# Design review: a nanobody against a DUF3240 domain protein

The surface this nanobody covers consists of two helical stretches and the loop that follows each. It belongs to a DUF3240 domain-containing protein from a Gammaproteobacteria bacterium, and the sequence used may be a single domain.

Target sequence: MNDTEALVTLNVPPDLEEQIVDWLLAREDGTGFTSFPVYGHSTSHAGLSPTEQVTGRQRRQQFQIQIRADNVNAFIDNVRQSFGAAGIHYWVLPLTLGGHLAAPT

Starting nanobody: DVQLQESGGGLVQAGGSLRLSCAASGSIDDLLVAGWWRQAPGKEREFVARIFKSRSTELADSVKGRFTISIDSAENTLALQMNRLKPEDTAVYYCFATTRRQYWGQGTQVTVSS

The two are predicted to dock like this:
């Protein structure tokens, strides 16, 4: 059986970082994730602070979540229901391989 | 297992007020996020308001300054106070709540006449 996995990336406004972390941690499917700060670059000034309007870059928090490919649509729907219309962008990449590096046998 | 029941919808003249309530069968204090979406005929669902476990809130730009979202722990309800209603607020309003799973209510109609 092919256990294909995907990497879901959420690009999130910084004000929602804690809520996204709490939401991901509450899931009981054992899904781990990583996150890191990034800058978004856009020609639109909507929602930018005065400093961001001068620099043209918006600080964002990016999350990476590895999940089963057949669960991706349900996962995105769940995120949309809780956090939709919040300026979150997402994309999904298929994974060739993924796993934990356990001790050799 | 959480069930959600909306109430408080109805017909109101423009400029008027309504208060929607959403009763939950489980403890609302354990929710990560709860809120309201609305859907007018022939349109996609539109975000209205949400409140997080921390009690911070987000409101859609179209309702800021007019709507307020709150949790009443004693009544175990989520409330949406809607003031200065406009005809464009006419829609079915759906309560939602999230724990480890997502839950929706059945919807309540709000109609604002001009």
């Amino acid at each position: 059986m092919n256990d294909t996995e995907a990497l879901v990336t959420l690009n999130v406004p910084p004000d929602l970082e804690e809520q996204i972390v709490d939401w991901l941690l509450a899931r009981e499917d054992g899904t781990g994730f990583t996150s890191f700060p990034v800058y978004g670059h856009s020609t639109s000034h909507a929602g930018l602070s005065p400093t961001e309007q001068v620099t043209g870059r918006q600080r964002r928090q990016q999350f990476q979540i590895q999940i089963r490919a057949d669960n991706v649509n349900a996962f995105i729907d769940n995120v949309r229901q809780s956090f939709g219309a919040a300026g979150i962008h997402y994309w999904v990449l298929p994974l060739t391989l993924g796993g934990h590096l356990a001790a050799p046998t | 297992d959480v069930q959600l029941q909306e109430s408080g919808g109805g017909l109101v003249q423009a400029g008027g007020s309504l208060r929607l309530s959403c009763a939950a069968s489980g403890s609302i204090d354990d929710l990560l996020v709860a809120g309201w979406w609305r859907q007018a005929p022939g349109k996609e669902r539109e975000f209205v308001a949400r409140i997080f476990k921390s009690r911070s809130t987000e409101l859609a730009d179209s309702v800021k300054g007019r709507f307020t979202i709150s949790i009443d722990s004693a009544e175990n309800t989520l409330a949406l106070q809607m003031n200065r209603l406009k005809p464009e607020d006419t829609a079915v309003y759906y309560c939602f709540a999230t724990t480890r799973r997502q839950y929706w209510g059945q919807g309540t109609q709000v109609t604002v006449s001009s």

One stretch carries target L16, Q19, D22, W23 and A26 and leads into a loop with R27 and E28. The other carries target N78, Q81, S82 and F83, followed by G84, A85 and A86. Numbering runs sequentially along each chain, with no antibody scheme applied.

Every structure and change in binding described here is a computer prediction, not a laboratory observation. Each mutant is built from the incumbent, the best design up to that point, and is judged against it.

## 1. V33I/F96W

V33I/F96W is disfavored by the calculation, so the starting design stays. In CDR1, I33 keeps valine's contact with target S82 and reaches F83. In CDR3, W96 presses against target Q81 and S82, which phenylalanine only grazes. However, binder W37 and T98 lose their hydrogen bonds to target Q81 and S82 respectively, and binder L32 leaves target A26. The added bulk may displace its polar neighbors.

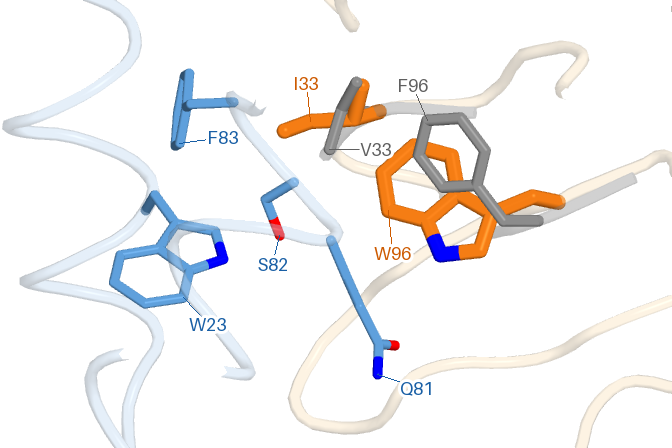
V33I/F96W is shown with old side chains in gray, new ones in orange, and target W23, Q81, S82 and F83 in blue. Each close-up shows one of several predicted models, with close polar atoms joined by dashes; some don't hold up in repeat predictions, and the text doesn't count them.

## 2. R50W/F96G

With R50W/F96G, predicted binding is sharply reduced, and the mutant cannot be placed reliably on the target. In the incumbent, R50 of CDR2 hydrogen-bonds to the backbone of target S82 and G84 while lying against F83. Tryptophan lacks arginine's flexible reach and its fan of hydrogen-bond donors. Glycine also removes the CDR3 ring beside target Q81 and S82, so either swap could be responsible.

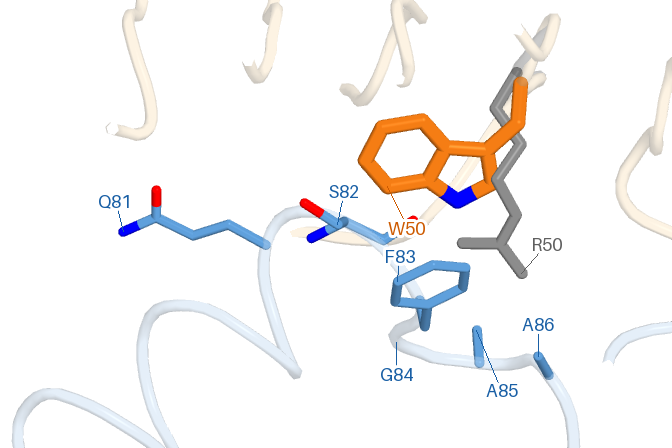
R50W is overlaid on the earlier design's pose, beside target Q81 through A86.

## 3. L32E/T99G

L32E/T99G is expected to enhance affinity and becomes the incumbent. E32 in CDR1 retains leucine's contacts with target W23 and A26 and adds D22, despite their shared negative charge. G99 in CDR3 skims target A26 and R27, where threonine has no lasting contact.

Binder R101 gains a salt bridge to target E28, although binder Q102 loses hydrogen bonds to target N78 and S82, and binder E58 nears the like-charged target D15. Glycine may help CDR3 settle against the target loop, but neither swap is tested alone.

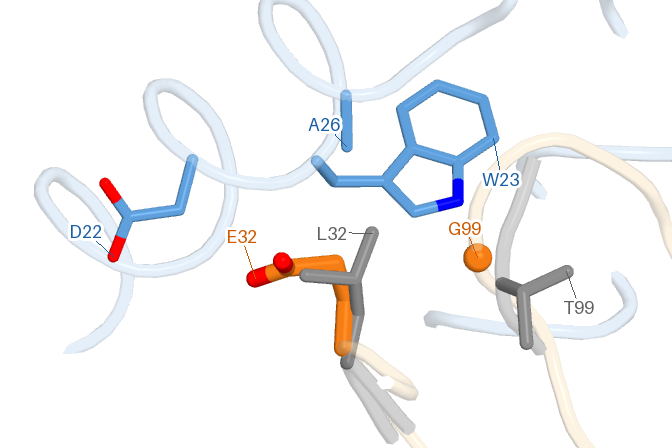
L32E/T99G appears with target D22, W23 and A26.

## 4. R50H/F52L/E58I

The calculation strongly disfavors R50H/F52L/E58I and finds no dependable arrangement for the complex. All three swaps lie in CDR2. Isoleucine removes the acid near target D15, which might be a relief on its own. Histidine, though, is probably too short to reproduce the bonds from binder R50 to the target backbone, and leucine offers less surface than the ring covering target L16, Q19 and F83.

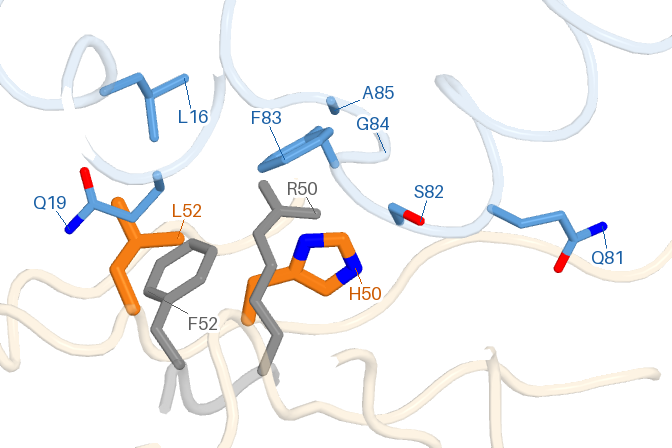
R50H/F52L is drawn among target L16, Q19 and Q81 through A85.

## 5. E32P/T98S

For E32P/T98S, predicted binding is improved, and both swaps are carried forward. P32 covers target D22, W23 and A26 as glutamate does, without setting a negative charge beside D22. In CDR3, S98 preserves threonine's hydrogen bond to target S82 and adds one to W23, perhaps because the hydroxyl turns more freely without a neighboring methyl.

Binder Q102 recovers its bonds to target N78 and S82, and binder F96 closes against S82. Binder W37 leaves target G84, and binder E58 no longer sits near target D15. The gain belongs to the pair.

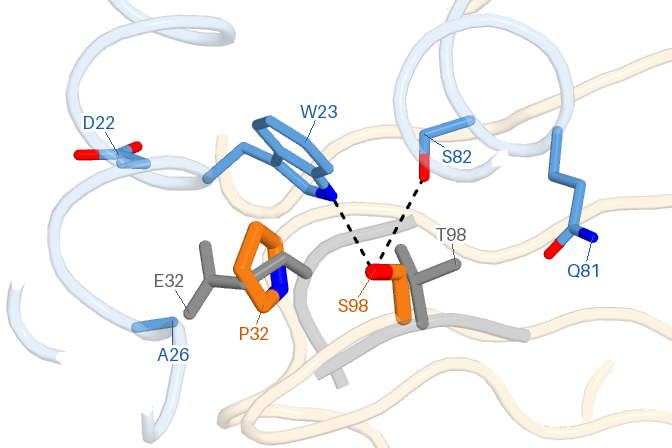
E32P/T98S is shown beside target D22, W23, A26, Q81 and S82.

## 6. F52H/S56Y/R101H

F52H/S56Y/R101H is expected to reduce affinity and is not kept. H52 still meets target Q19 and F83 but misses L16. Also in CDR2, Y56 trades serine's hydrogen bond to target Q19 for contact with D15, L16 and Q19, while binder S54 takes up a bond to Q19.

In CDR3, H101 loses touch with target E28, and binder R100 loses its backbone bond to that residue. Framework W37 also releases target Q81. The tyrosine's extra coverage apparently cannot offset these losses.

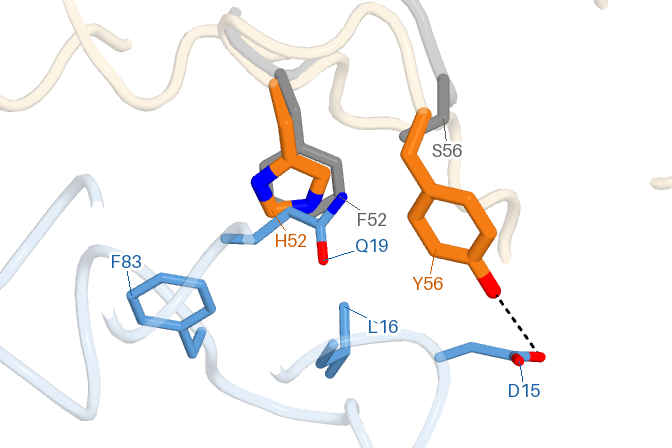
F52H/S56Y is seen with target D15, L16, Q19 and F83.

## 7. P32L/E58I/S98T

P32L/E58I/S98T greatly reduces predicted binding and yields no trustworthy model of the complex. Two swaps restore starting residues, replacing the proline over target D22, W23 and A26 and the serine that links target W23 and S82. The third replaces a glutamate that only brushes target L16 and A86. Because the starting design docks with L32 and T98, suspicion falls partly on I58, but the contacts do not explain so large a drop.

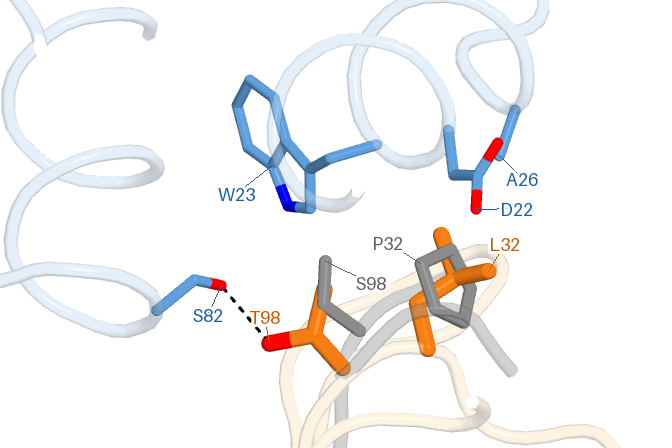
P32L/S98T is drawn with target D22, W23, A26 and S82.

## 8. R50S/F52S/R100L

R50S/F52S/R100L is heavily disfavored by the calculation, and its placement is uncertain. Serines are probably too small to stand in for binder R50 and F52 around target F83. In the incumbent, R100 of CDR3 lies along target E28, forming both a salt bridge and a backbone-to-backbone hydrogen bond, and leucine cannot supply the charge. With both regions altered, the loss cannot be apportioned.

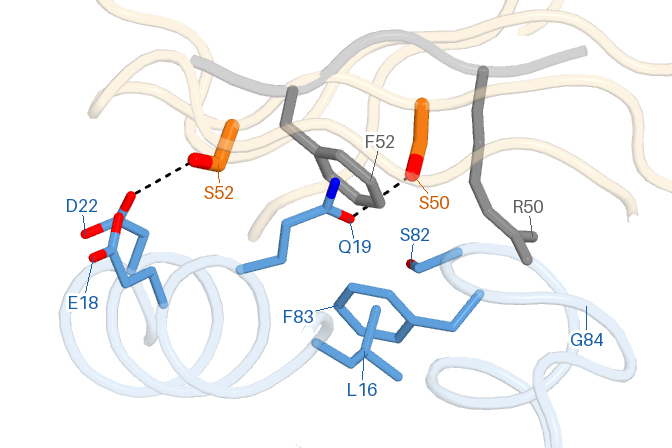
R50S/F52S appears near target L16, Q19, D22, S82, F83 and G84.

## 9. E58V/F96L/G99F

A large loss of affinity is expected from E58V/F96L/G99F, for which no reliable binding geometry emerges. Leucine replaces the ring resting on target Q81 and S82, and valine replaces a peripheral acid. Phenylalanine puts a bulky group where binder G99 passes close to target A26 and R27. Crowding or a change in CDR3 shape is plausible, though there are no new contacts to confirm it.

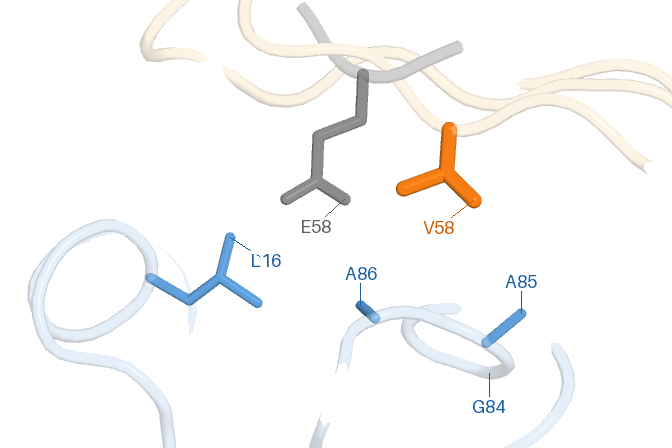
E58V is shown next to target L16, G84, A85 and A86.

## 10. P32L/A34V

Predicted binding is reduced for P32L/A34V, so the incumbent stands. L32 touches target D22 and W23 but gives up A26. Binder position 34, also in CDR1, makes no persistent contact as alanine or valine. Binder V33 slips off target F83, and binder R100 and Q102 lose hydrogen bonds to the backbones of target E28 and N78 respectively. A change in CDR1 shape may be spreading to CDR3.

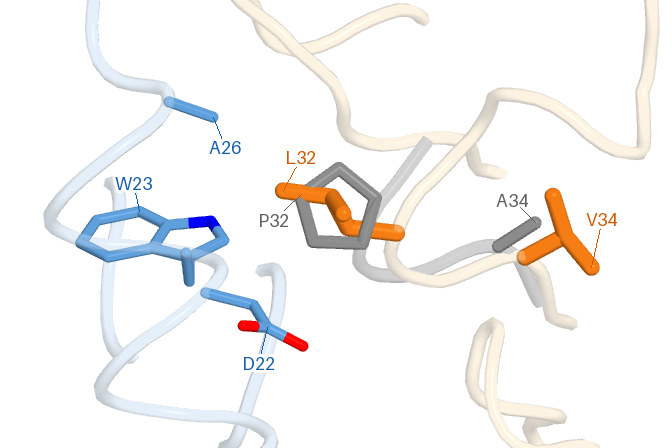
P32L/A34V is pictured with target D22, W23 and A26.

## 11. S56G/R100L

The calculation strongly disfavors S56G/R100L and leaves the docking unresolved. Glycine removes the hydroxyl that bonds to target Q19, and leucine removes the positive charge paired with target E28. Unlike mutant 8, this one retains binder R50 and F52, which suggests that those residues alone cannot hold the interface together. The cost of each swap remains unknown.

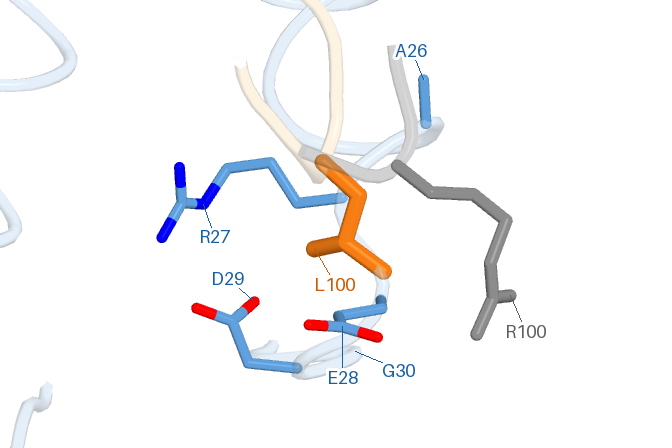
R100L is superimposed on the earlier design's pose, alongside target A26 through G30.

## 12. P32Y/G99L

P32Y/G99L is expected to reduce affinity substantially. Y32 meets target D22, W23 and A26 just as proline does, whereas L99 loses glycine's light contact with target A26 and R27. The adjacent binder R100 loses its backbone bond to target E28. Binder V33 also leaves target F83, and binder W37 shifts its packing from target Q81 to G84. A large side chain at 99 may distort CDR3, although the tyrosine could contribute.

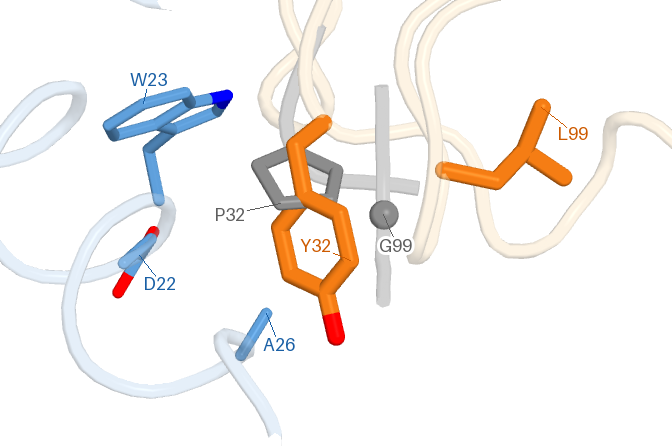
P32Y/G99L is drawn beside target D22, W23 and A26.

## 13. R50M/R101K

R50M/R101K is disfavored by the calculation and is set aside. M50 touches target S82 but loses arginine's contact with F83, and its side chain cannot donate hydrogen bonds to the backbone of S82 and G84. K101 keeps both the positive charge and the contact with target E28. Binder Q102 also loses its packing against target Q81. The contacts point to position 50 as the likelier cause, suggesting that a long side chain without donors is insufficient there.

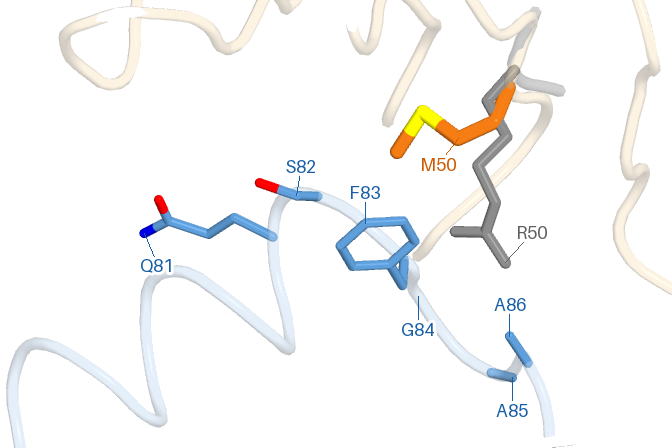
R50M appears with target Q81 through A86.

## 14. P32E/V33I/Q102N

P32E/V33I/Q102N is favored by the calculation and takes over as the incumbent. In CDR3, N102 keeps glutamine's hydrogen bonds to target Q81, S82 and the N78 backbone. It adds bonds to target R27 and the N78 side chain, though it no longer rests against Q81. Binder S98 and the G99 backbone also bond to target R27, so the shorter amide may allow a closer polar fit.

I33 adds target W23 to valine's contacts with S82 and F83. E32 covers the same patch as proline and brings back the charge beside target D22. No single swap can be credited, but I33 is evidently acceptable here, which makes W96 the likelier problem in mutant 1.

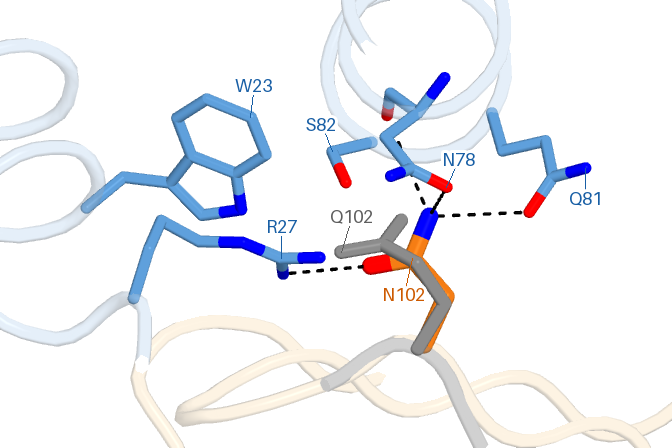
Q102N is shown among target W23, R27, N78, Q81 and S82.

## 15. G99T/R100Q/R101W

With G99T/R100Q/R101W, predicted binding is reduced, and the incumbent remains. T99 preserves the backbone hydrogen bond to target R27. Q100 still lies against target E28 but has neither the salt bridge nor the backbone bond, and W101 abandons E28 for a glancing contact with target R27. Removing the positive charges around this acid is the simplest explanation.

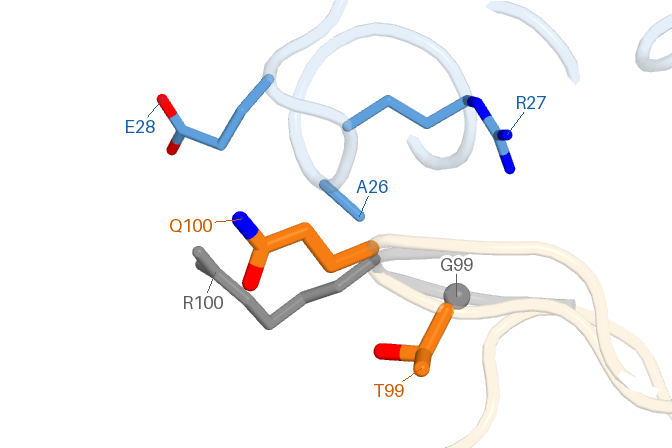
G99T/R100Q is seen beside target A26, R27 and E28.

## 16. F52L/F96L

F52L/F96L brings a steep fall in predicted binding. L52 keeps only target Q19, losing the hydrophobic L16 and F83. L96 retains target Q81 but loses S82, and binder N102 drops a hydrogen bond to target N78. Leucine is also hydrophobic, so the breadth and flat shape of phenylalanine seem to matter at one or both positions.

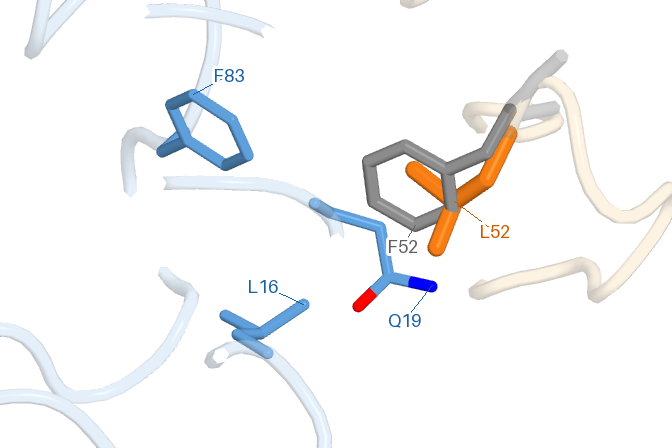
F52L is pictured with target L16, Q19 and F83.

## 17. I33H/F52T/F96L

I33H/F52T/F96L is strongly disfavored by the calculation, which offers no convincing complex. Histidine brings polarity to the spot where isoleucine meets target W23, S82 and F83. Threonine is much smaller than the ring spanning target L16, Q19 and F83, and the ring at binder position 96 is removed again. The result is consistent with weakened hydrophobic packing, without singling out a swap.

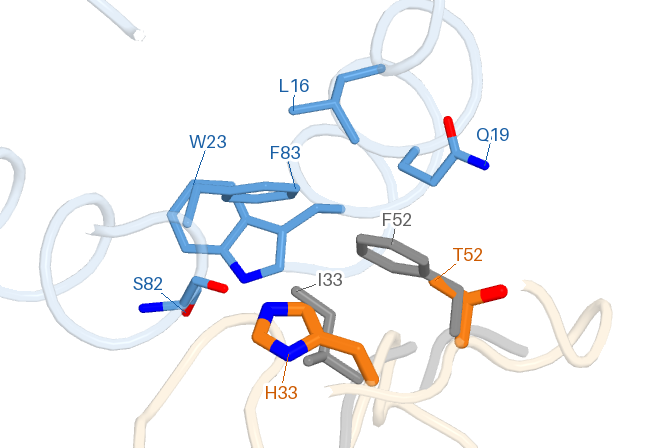
I33H/F52T is overlaid on the earlier design's pose, with target L16, Q19, W23, S82 and F83.

## 18. I33Q/R101E

I33Q/R101E is expected to reduce affinity greatly and is not adopted. Q33 gains a hydrogen bond to the backbone of target S82 but loses the aromatic W23 and F83. E101 replaces the salt bridge to target E28 with faint contact at R27, and binder R100 loses its backbone bond to E28. Binder W37 picks up target G84. Lost nonpolar contact and charge reversal near an acid probably both contribute.

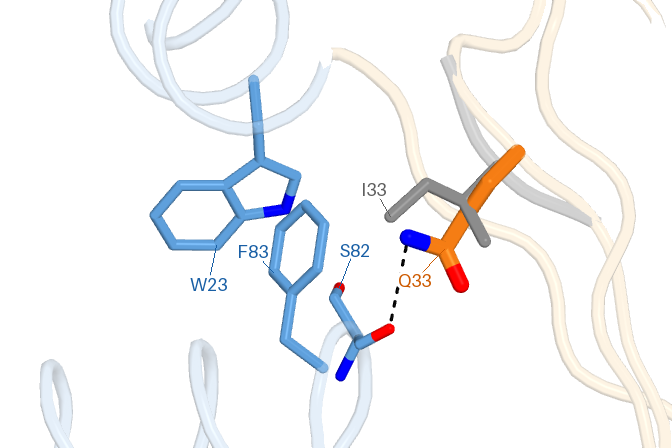
I33Q is drawn next to target W23, S82 and F83.

## The resulting design

The best design overall is mutant 14, which differs from the start by L32E/V33I/T98S/T99G/Q102N. Its predicted binding is far better than the starting nanobody's, and its interface is modelled with confidence.

Final sequence: DVQLQESGGGLVQAGGSLRLSCAASGSIDDLEIAGWWRQAPGKEREFVARIFKSRSTELADSVKGRFTISIDSAENTLALQMNRLKPEDTAVYYCFASGRRNYWGQGTQVTVSS

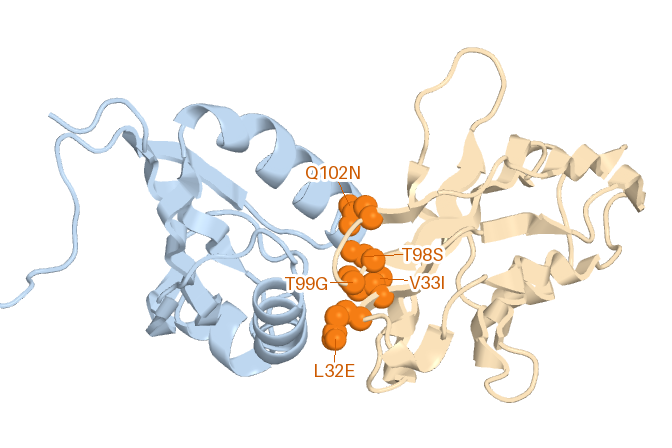
The whole final complex shows the target in pale blue and the binder in pale orange, with side chains that differ from the start as orange spheres.

## What this target wants from a binder

Every mutant combines swaps, so preferences at single positions are inferences. Around target F83, the predictions favor a nonpolar cover with a polar anchor. Binder F52 spans target L16, Q19 and F83, an aliphatic I33 reaches target W23 and F83, and binder R50 donates hydrogen bonds to the target backbone at S82 and G84. Binder F96 rests on target Q81 and S82, supported by framework W37 and W104 at Q81 and F47 at target A85.

Between the helices, the predictions favor compact polar side chains, with binder S98 and N102 together linking target W23, R27, N78, Q81 and S82. Along the target's R27 and E28, they favor glycine at binder position 99 followed by positive charges at 100 and 101. Binder position 32 accepts glutamate or proline, and binder S56 supplies a hydroxyl to target Q19.

The calculation disfavors mutants that replace binder R50, F52 or F96, make position 33 polar, put bulk at 99, or strip the positive charge facing target E28. Hydrophobic residues at binder position 58 also appear only in strongly disfavored mutants, although the contacts give no clear reason.